Interviewer: The target is the bacterial transcription antitermination protein NusB: MSRRSRGREVALQLLYEREHNARMDRAALEQFARERIRDESIREFCLLLFDGVVAQVADIDAKIAAAAENWRVSRMTTVDRNILRLGAFELLFMRDTPAAVVFDEAIELARRYGSGDSSAFVNGVLDRLGQESGVGRQEAVVMGPESGVGSQESGVSSQESVVNGVDSECNRDGANANH

The starting design is a 70-residue minibinder: PITAESMLERFKEKYGEETFAEYLAIVESDDEDYARLAYRLAESDEGFEKLQAQQEVRMFMRIEEDEEDR

In silico complex, binder last:
Amino acid sequence: MSRRSRGREVALQLLYEREHNARMDRAALEQFARERIRDESIREFCLLLFDGVVAQVADIDAKIAAAAENWRVSRMTTVDRNILRLGAFELLFMRDTPAAVVFDEAIELARRYGSGDSSAFVNGVLDRLGQESGVGRQEAVVMGPESGVGSQESGVSSQESVVNGVDSECNRDGANANH
Amino acid sequence: PITAESMLERFKEKYGEETFAEYLAIVESDDEDYARLAYRLAESDEGFEKLQAQQEVRMFMRIEEDEEDR
């Protein structure tokens, strides 16, 4: 387990505790992390994850609910839900972590803290969430062969009348309410 | 404070003191087949609460291990 994996583990522990203690003060939270993580940069990573999930929780939960289609969020255990929140936060807001790493880390947390088929459940939801958000486990890795090929408009063959003046469908999606 | 002791007290308030010993034995016995079946087949409130309690005991054990290693 890497040092960043330890940061994620402690962030999960803190998110779990927050579900049962909404008045957890900052000093107690930081002391908990100091007692478990010696490396300052990894402690900062842990707290970044915790704070990021908390700050974005409504948005993250909405995306989890959409990706979990056949499962109500209220029927997710507290552990499984917070593993999903951590993974979703990294996928959506910390794009510097490869998606495959995020999936593997979430599966390992589910193995250590979950029960039954938590790993399979978490993997399936995060995989669907990544696909729906354009952050699939393979997209960042497999796309290398096509990078840098010609100009942008030759790669964008949509409405062919290009910066020389065409993207008729693209032009319409951003600005108009459609008529 | 965020400690294993505070989590244990919270567990006892929610489920009762005798229930902690029962769930600890289940977690230590590594009865994953039962937990796996309950998670997948039981949509009942009872099955869900069993999963919650087992995971809470597992969280307690991980945090207690960290405290003992210090």
């Amino acid at each position: 387990m890497s040092r960043r994996s330890r940061g994620r583990e402690v962030a999960l522990q803190l998110l779990y505790e927050r579900e049962h203690n909404a008045r957890m003060d900052r000093a107690a939270l930081e002391q908990f992390a100091r007692e478990r993580i010696r490396d300052e940069s990894i402690r900062e990573f842990c707290l970044l994850l915790f704070d990021g999930v908390v700050a974005q929780v409504a948005d993250i939960d909405a995306k989890i609910a959409a990706a979990a289609e056949n499962w109500r969020v209220s029927r997710m255990t507290t552990v499984d839900r917070n593993i999903l929140r951590l993974g979703a936060f990294e996928l959506l807001f910390m794009r510097d972590t490869p998606a495959a790493v995020v999936f593997d880390e979430a599966i390992e947390l589910a193995r250590r803290y979950g029960s039954g088929d938590s790993s399979a459940f978490v993997n399936g939801v995060l995989d669907r969430l990544g696909q729906e958000s354009g952050v699939g486990r393979q997209e960042a890795v497999v796309m290398g062969p096509e990078s840098g090929v010609g100009s942008q408009e030759s790669g964008v063959s949509s409405q062919e009348s290009v910066v020389n003046g065409v993207d008729s469908e693209c032009n319409r999606d951003g600005a108009n309410a459609n008529h | 404070p965020i400690t294993a002791e505070s989590m244990l007290e919270r567990f006892k308030e929610k489920y009762g003191e005798e229930t902690f010993a029962e769930y600890l034995a289940i977690v230590e016995s590594d009865d994953e087949d039962y937990a796996r079946l309950a998670y997948r087949l039981a949509e009942s409130d009872e099955g869900f609460e069993k999963l919650q309690a087992q995971q809470e005991v597992r969280m307690f054990m991980r945090i207690e291990e960290d405290e003992e290693d210090r």

How does it sit?

Designer: Its fourth helix runs from NusB's Arg75 loop past Tyr16 and Tyr113 to Arg36. Helix 3 meets target Gly116 and Asp117, while the binder's Ile2 and Arg10 reach target Glu17. Structures and outcomes alike come from computer prediction, with nothing measured in an assay.

Interviewer: Take the replacements E56G and I63F. Binder Glu56 rests against target Tyr16, and Ile63 against target Gln13 and Phe32.

Designer: That mutant ranks far lower, with no reliable placement. Glycine may destabilize helix 4, though the replacements aren't separated. The start remains the incumbent, our best so far.

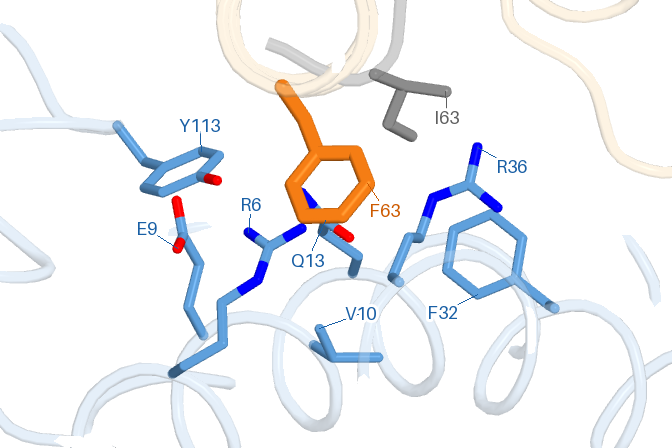
I63F overlaid on the earlier pose near target Gln13 and Phe32, with the old side chain gray, the new orange and target residues blue. Each close-up shows one of several predicted models, with close polar atoms joined by dashes; the discussion ignores those that don't recur across predictions.

Interviewer: What about Y39M with S44E? Tyr39 lies against target Asp117, and Ser44 grazes target Arg75.

Designer: It ranks lower and is dropped. Met39 finds no lasting partner and Glu44 still only grazes, so losing the ring's contact may be the cost.

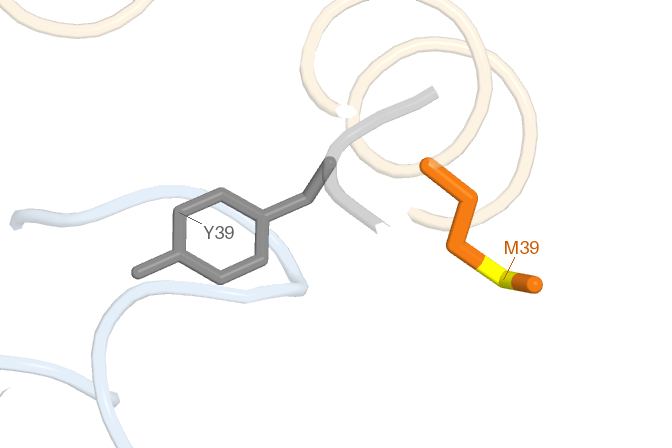
Y39M, with the old binder overlaid on the new pose and no target residue near enough to draw.

Interviewer: And D45E with F48A? Asp45 forms a salt bridge with target Arg75, and Phe48 covers target Arg75, Met76 and Thr77.

Designer: The ranking is essentially unchanged, so the incumbent stays. Glu45 loses the bridge and Ala48 merely brushes Arg75, suggesting those contacts are dispensable here.

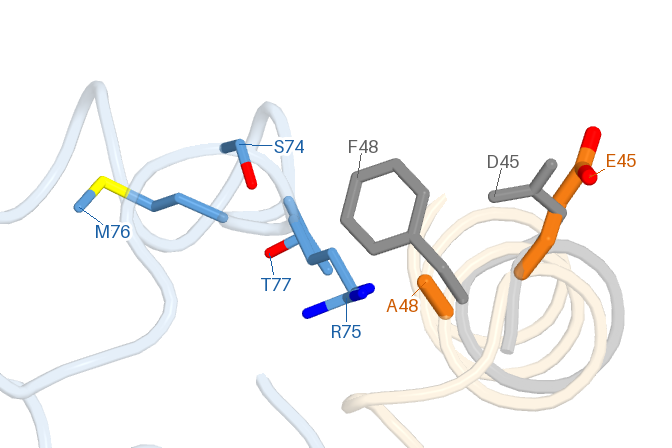
F48A and D45E beside target Arg75, Met76 and Thr77.

Interviewer: Suppose F48A comes with Q55F. Gln55 hydrogen-bonds to target Thr77, Ser115 and Ser118.

Designer: Predicted binding is much weaker, with no trustworthy pose. Since F48A was just tolerated, I suspect the ring at 55 is too bulky between those target loops.

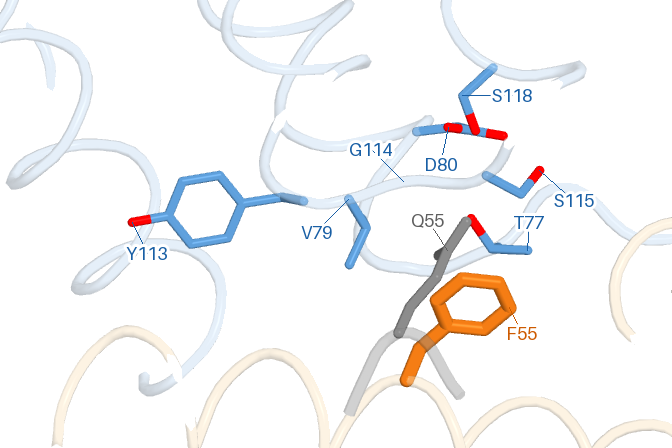
Q55F among target Thr77, Val79, Gly114 and Ser115.

Interviewer: Consider R10L, Q54E and R58D. Arg10 pairs with target Glu17 and touches His20. Gln54 skims target Ser115, while Arg58 lies along target Tyr113 and bonds to Gly114's backbone.

Designer: Together they are predicted to diminish binding sharply, and no dependable pose emerges. Losing either arginine could be responsible.

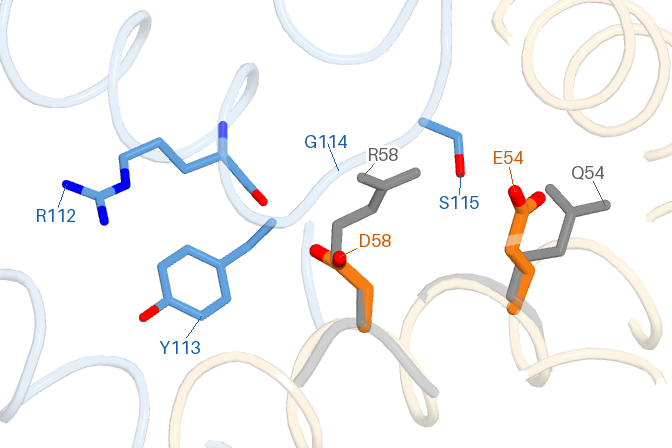
R58D and Q54E near target Tyr113, Gly114 and Ser115.

Interviewer: How about I63Y and D66E? Ile63 touches target Gln13 and Phe32, and Asp66 bridges to target Arg6 and Arg36.

Designer: It ranks about level and isn't adopted. Tyr63 adds a hydrogen bond to target Glu17. Glu66 keeps both bridges and bonds to target Gln13, but approaches the negative Glu9 there, so gains and costs may cancel.

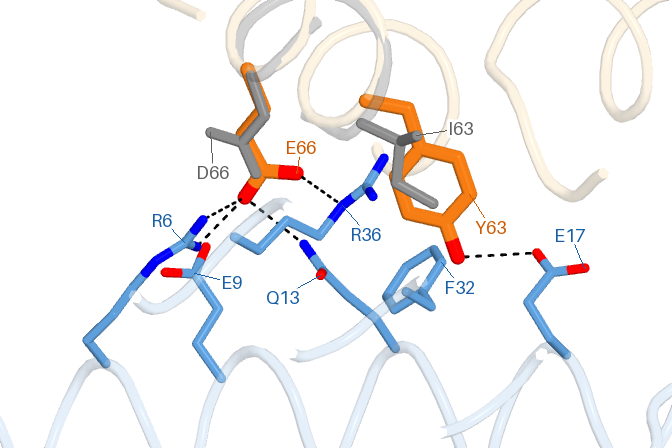
D66E and I63Y with target Arg6, Glu9, Gln13, Glu17 and Arg36.

Interviewer: Now R10H, S44F and D45Y, where Arg10 pairs with target Glu17 and the other two border target Arg75.

Designer: This mutant ranks far lower and cannot be placed with confidence. Histidine, shorter and mostly neutral, probably substitutes poorly for arginine, though the new aromatics may contribute.

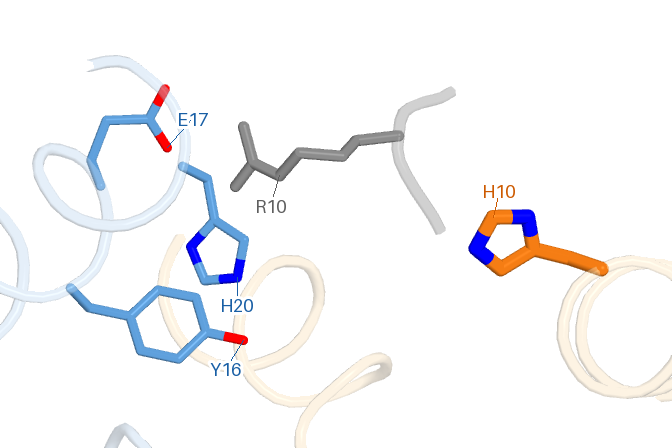
R10H overlaid on the earlier pose near target Tyr16, Glu17 and His20.

Interviewer: What of Q52D and Q55L? Gln52 hydrogen-bonds to target Thr78, and Gln55 to target Thr77, Ser115 and Ser118.

Designer: It is predicted to bind more tightly and becomes the incumbent. Asp52 keeps the Thr78 bonds, while Leu55 gives up its polar links and rests on Thr77. The pose shifts, bringing binder Glu56 against target Val79 and Met59 against target Leu12. Leucine may be easier to bury than glutamine, but the pair shares the credit.

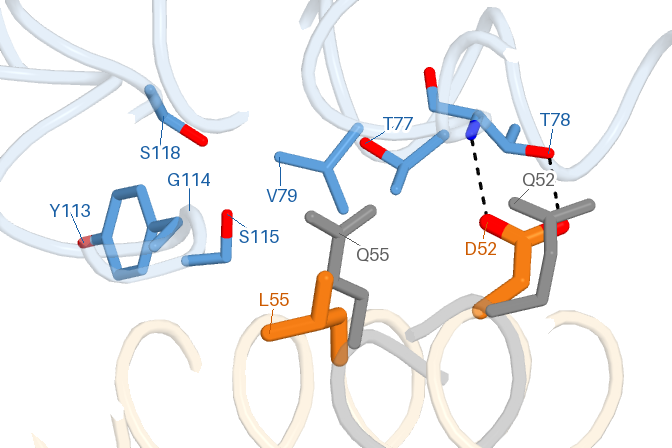
Q55L and Q52D beside target Thr77, Thr78 and Val79.

Interviewer: From there, take A38S, L55Q and F60Q. Ala38 has no stable contact, Leu55 meets target Thr77, and Phe60 now lies against target Gln13, Tyr16 and Phe32.

Designer: That ranks lower, so we keep the incumbent. The pose moves and Gln55 bonds to Thr77 again, but Gln60 and Ser38 make only glancing contact. Giving up two hydrophobic side chains plausibly explains it.

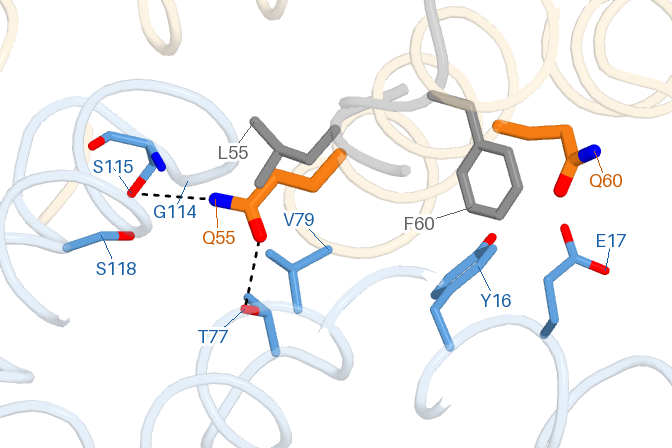
L55Q and F60Q near target Tyr16, Glu17, Thr77 and Val79.

Interviewer: And D52Q with I63F? Asp52 bonds to target Thr78. Ile63 currently touches target Glu9, Gln13 and Tyr113, with a backbone bond to Arg6.

Designer: These are predicted to boost binding, and both carry forward. The pose shifts, Gln52 holds Thr78, and Phe63 settles against target Gln13 and Phe32, where aromatic contact may help. That also points to E56G as the likelier problem in the opening mutant.

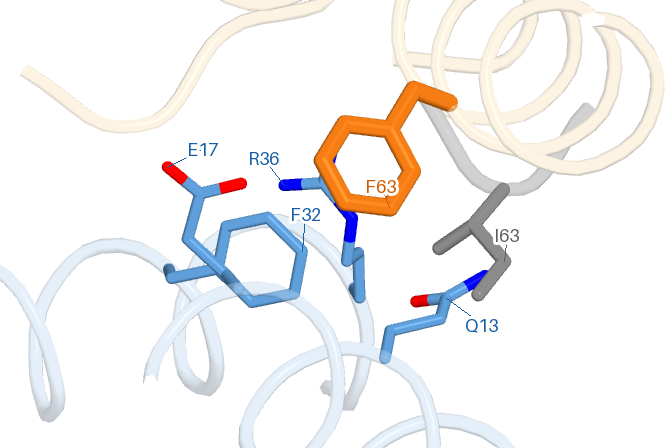
I63F near target Gln13 and Phe32, with the old binder overlaid on the new pose.

Interviewer: What happens with A35K and D66Y? Ala35 skims target Gly116, and Asp66 engages target Arg6, Gln13 and Arg36.

Designer: The ranking hardly moves, and neither is kept. Lys35 stays peripheral and Tyr66 loses the bridges. A new one between binder Glu65 and target Arg112 may compensate.

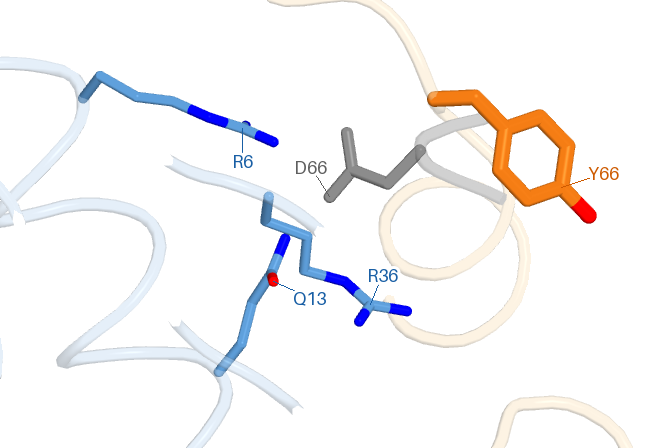
D66Y near target Arg6, Gln13 and Arg36.

Interviewer: Then Y39D, D45P and D66E? The old residues contact target Asp117, Arg75, and the Arg6 and Arg36 pair, respectively.

Designer: It ranks far lower. Asp39 and Pro45 scarcely reach NusB, Glu66 switches to target Arg112, and the shifted pose pulls binder Ile2 off target Met24, Ala28 and Phe32. D66E was tolerated earlier, making the other two likelier causes.

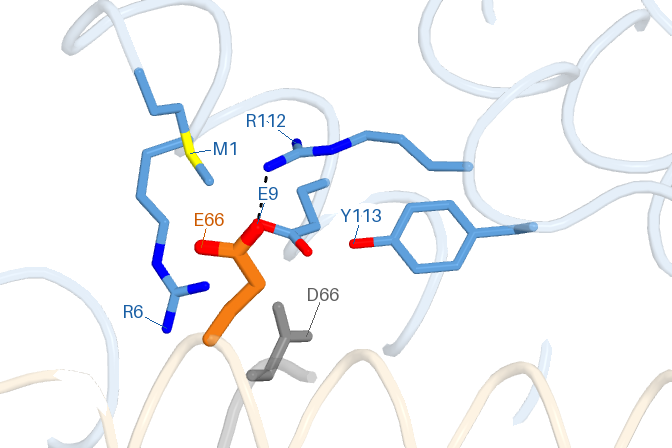
D66E near target Arg6, Glu9 and Arg112, with the old binder overlaid on the new pose.

Interviewer: How do A35E and L51F fare? Ala35 is beside target Gly116, and Leu51 leans on target Thr77.

Designer: The mutant is predicted to bind much more weakly. Glu35 gains a bond to Gly116's backbone, but Phe51 moves to target Ser115, and binder Leu55 leaves target Val79 and Gly114. The larger ring may push the helix out of place.

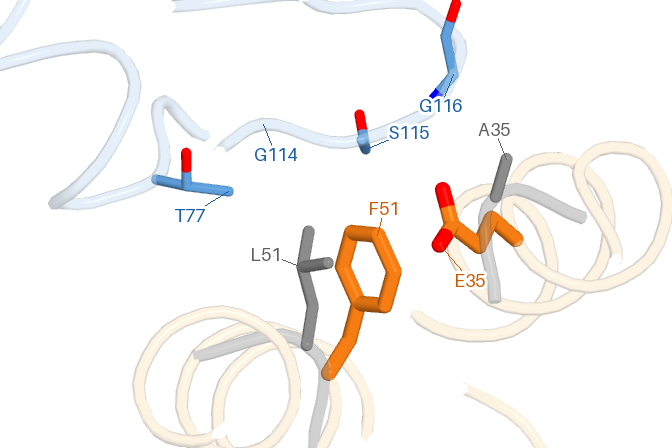
L51F and A35E near target Thr77, Ser115 and Gly116.

Interviewer: Take R10K and R58L, with Arg10 on target Glu17 and His20, and Arg58 on target Tyr113 and Gly114.

Designer: It falls far lower in rank. Neither new residue holds a contact, and the pose shifts. Lysine keeps the charge but not the bridge, so arginine's reach and shape may matter.

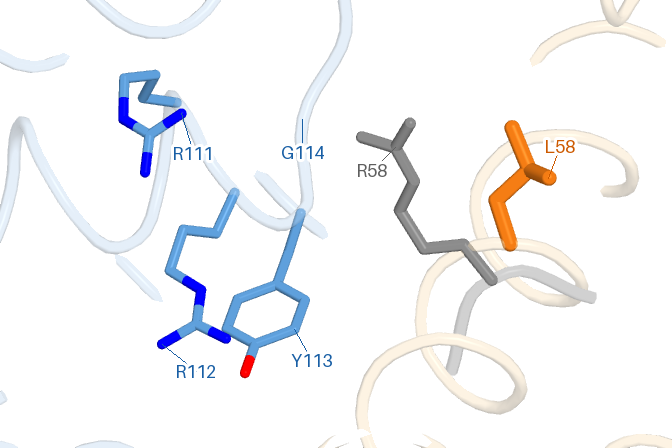
R58L beside target Arg112, Tyr113 and Gly114.

Interviewer: And R10Y with L51Q, at the contacts with target Glu17 and Thr77, respectively?

Designer: They are predicted to diminish binding greatly, leaving no credible pose. Removing a salt bridge and making a nonpolar contact polar could both hurt.

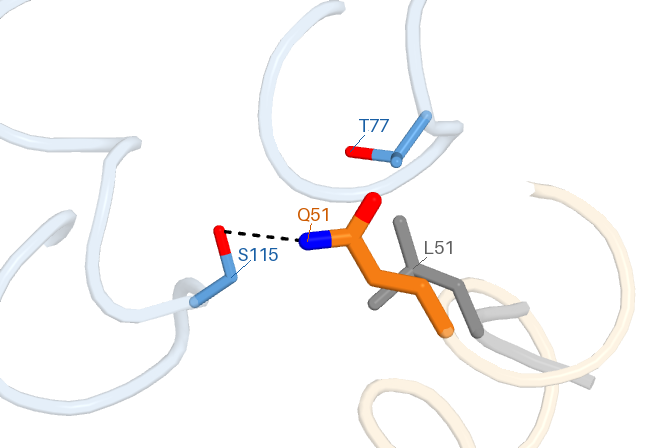
L51Q near target Thr77 and Ser115.

Interviewer: Consider P1M, A42R and D69A. Pro1 and Asp69 lack steady partners, and Ala42 just brushes target Ser74 and Arg75.

Designer: This mutant ranks higher and takes over as incumbent. Arg42 forms a salt bridge with target Asp80 and hydrogen-bonds to target Ser115 and Arg75's backbone. Met1 and Ala69 stay unengaged, so Arg42 is the likely contributor, although it isn't isolated.

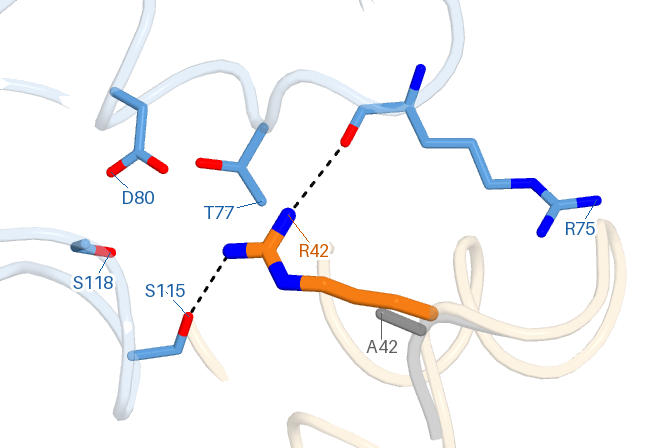
A42R among target Arg75, Asp80 and Ser115.

Interviewer: What about D45Q and M59F? Asp45 pairs with target Arg75, and Met59 sits among target Gln13, Tyr16 and Tyr113.

Designer: It is predicted to bind far more weakly. Gln45 retains a hydrogen bond to Arg75 and Phe59 adds target Leu12, yet binder Ile2 loses its hydrophobic patch. A rigid ring may fit worse than flexible methionine.

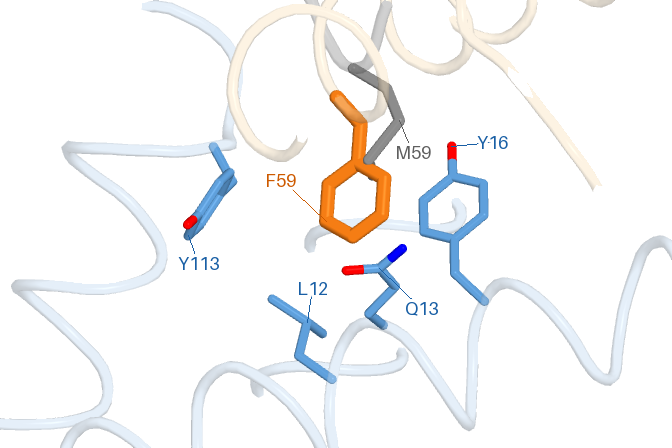
M59F near target Leu12, Gln13, Tyr16 and Tyr113, with the old binder overlaid on the new pose.

Interviewer: And R10N with R58N, replacing the arginines at target Glu17 and Tyr113?

Designer: That ranks much lower. Asn10 loses contact, and Asn58 trades Tyr113 and Gly114 for a bond to target Arg112's backbone. Asparagine seems too short for either job.

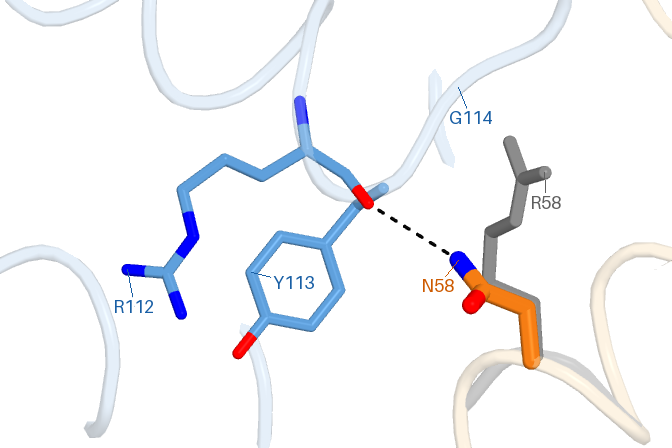
R58N near target Arg112, Tyr113 and Gly114.

Interviewer: Which design is best overall?

Designer: The incumbent carrying P1M, A42R, Q55L, I63F and D69A, which ranks far higher than the start and has a confidently predicted interface: MITAESMLERFKEKYGEETFAEYLAIVESDDEDYARLAYRLRESDEGFEKLQAQLEVRMFMRFEEDEEAR

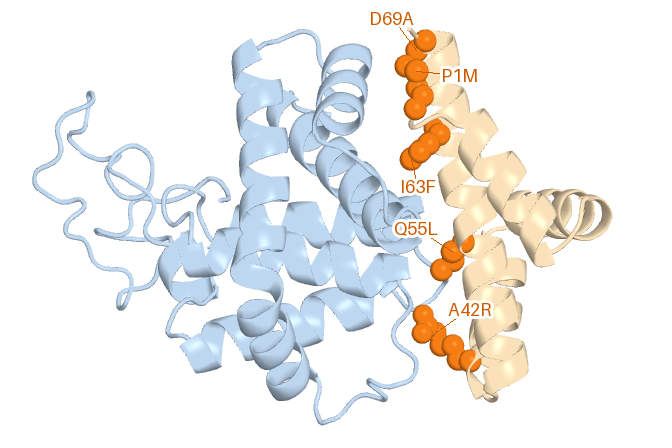
The whole final complex, with the target pale blue, the binder pale orange and side chains differing from the start as orange spheres.

Interviewer: So what does NusB want from a binder?

Designer: The predictions favor a largely hydrophobic face on helix 4: Leu51 and Leu55 at target Thr77, Met59 between target Tyr16 and Tyr113, and Phe63 at target Phe32, which binder Ile2 also covers. Around that, they favor a hydrogen-bonding residue at 52 for target Thr78, and arginines at 10, 42 and 58 for target Glu17, Asp80 and Tyr113. Every mutant lacking Arg10 ranks far lower, though it never changes alone and Arg58 only changes with it. Positions 48 and 66 look more forgiving. With the same caution about combined replacements, the predictions argue against rings at 51, 55 or 59, and against glycine or proline in helix 4.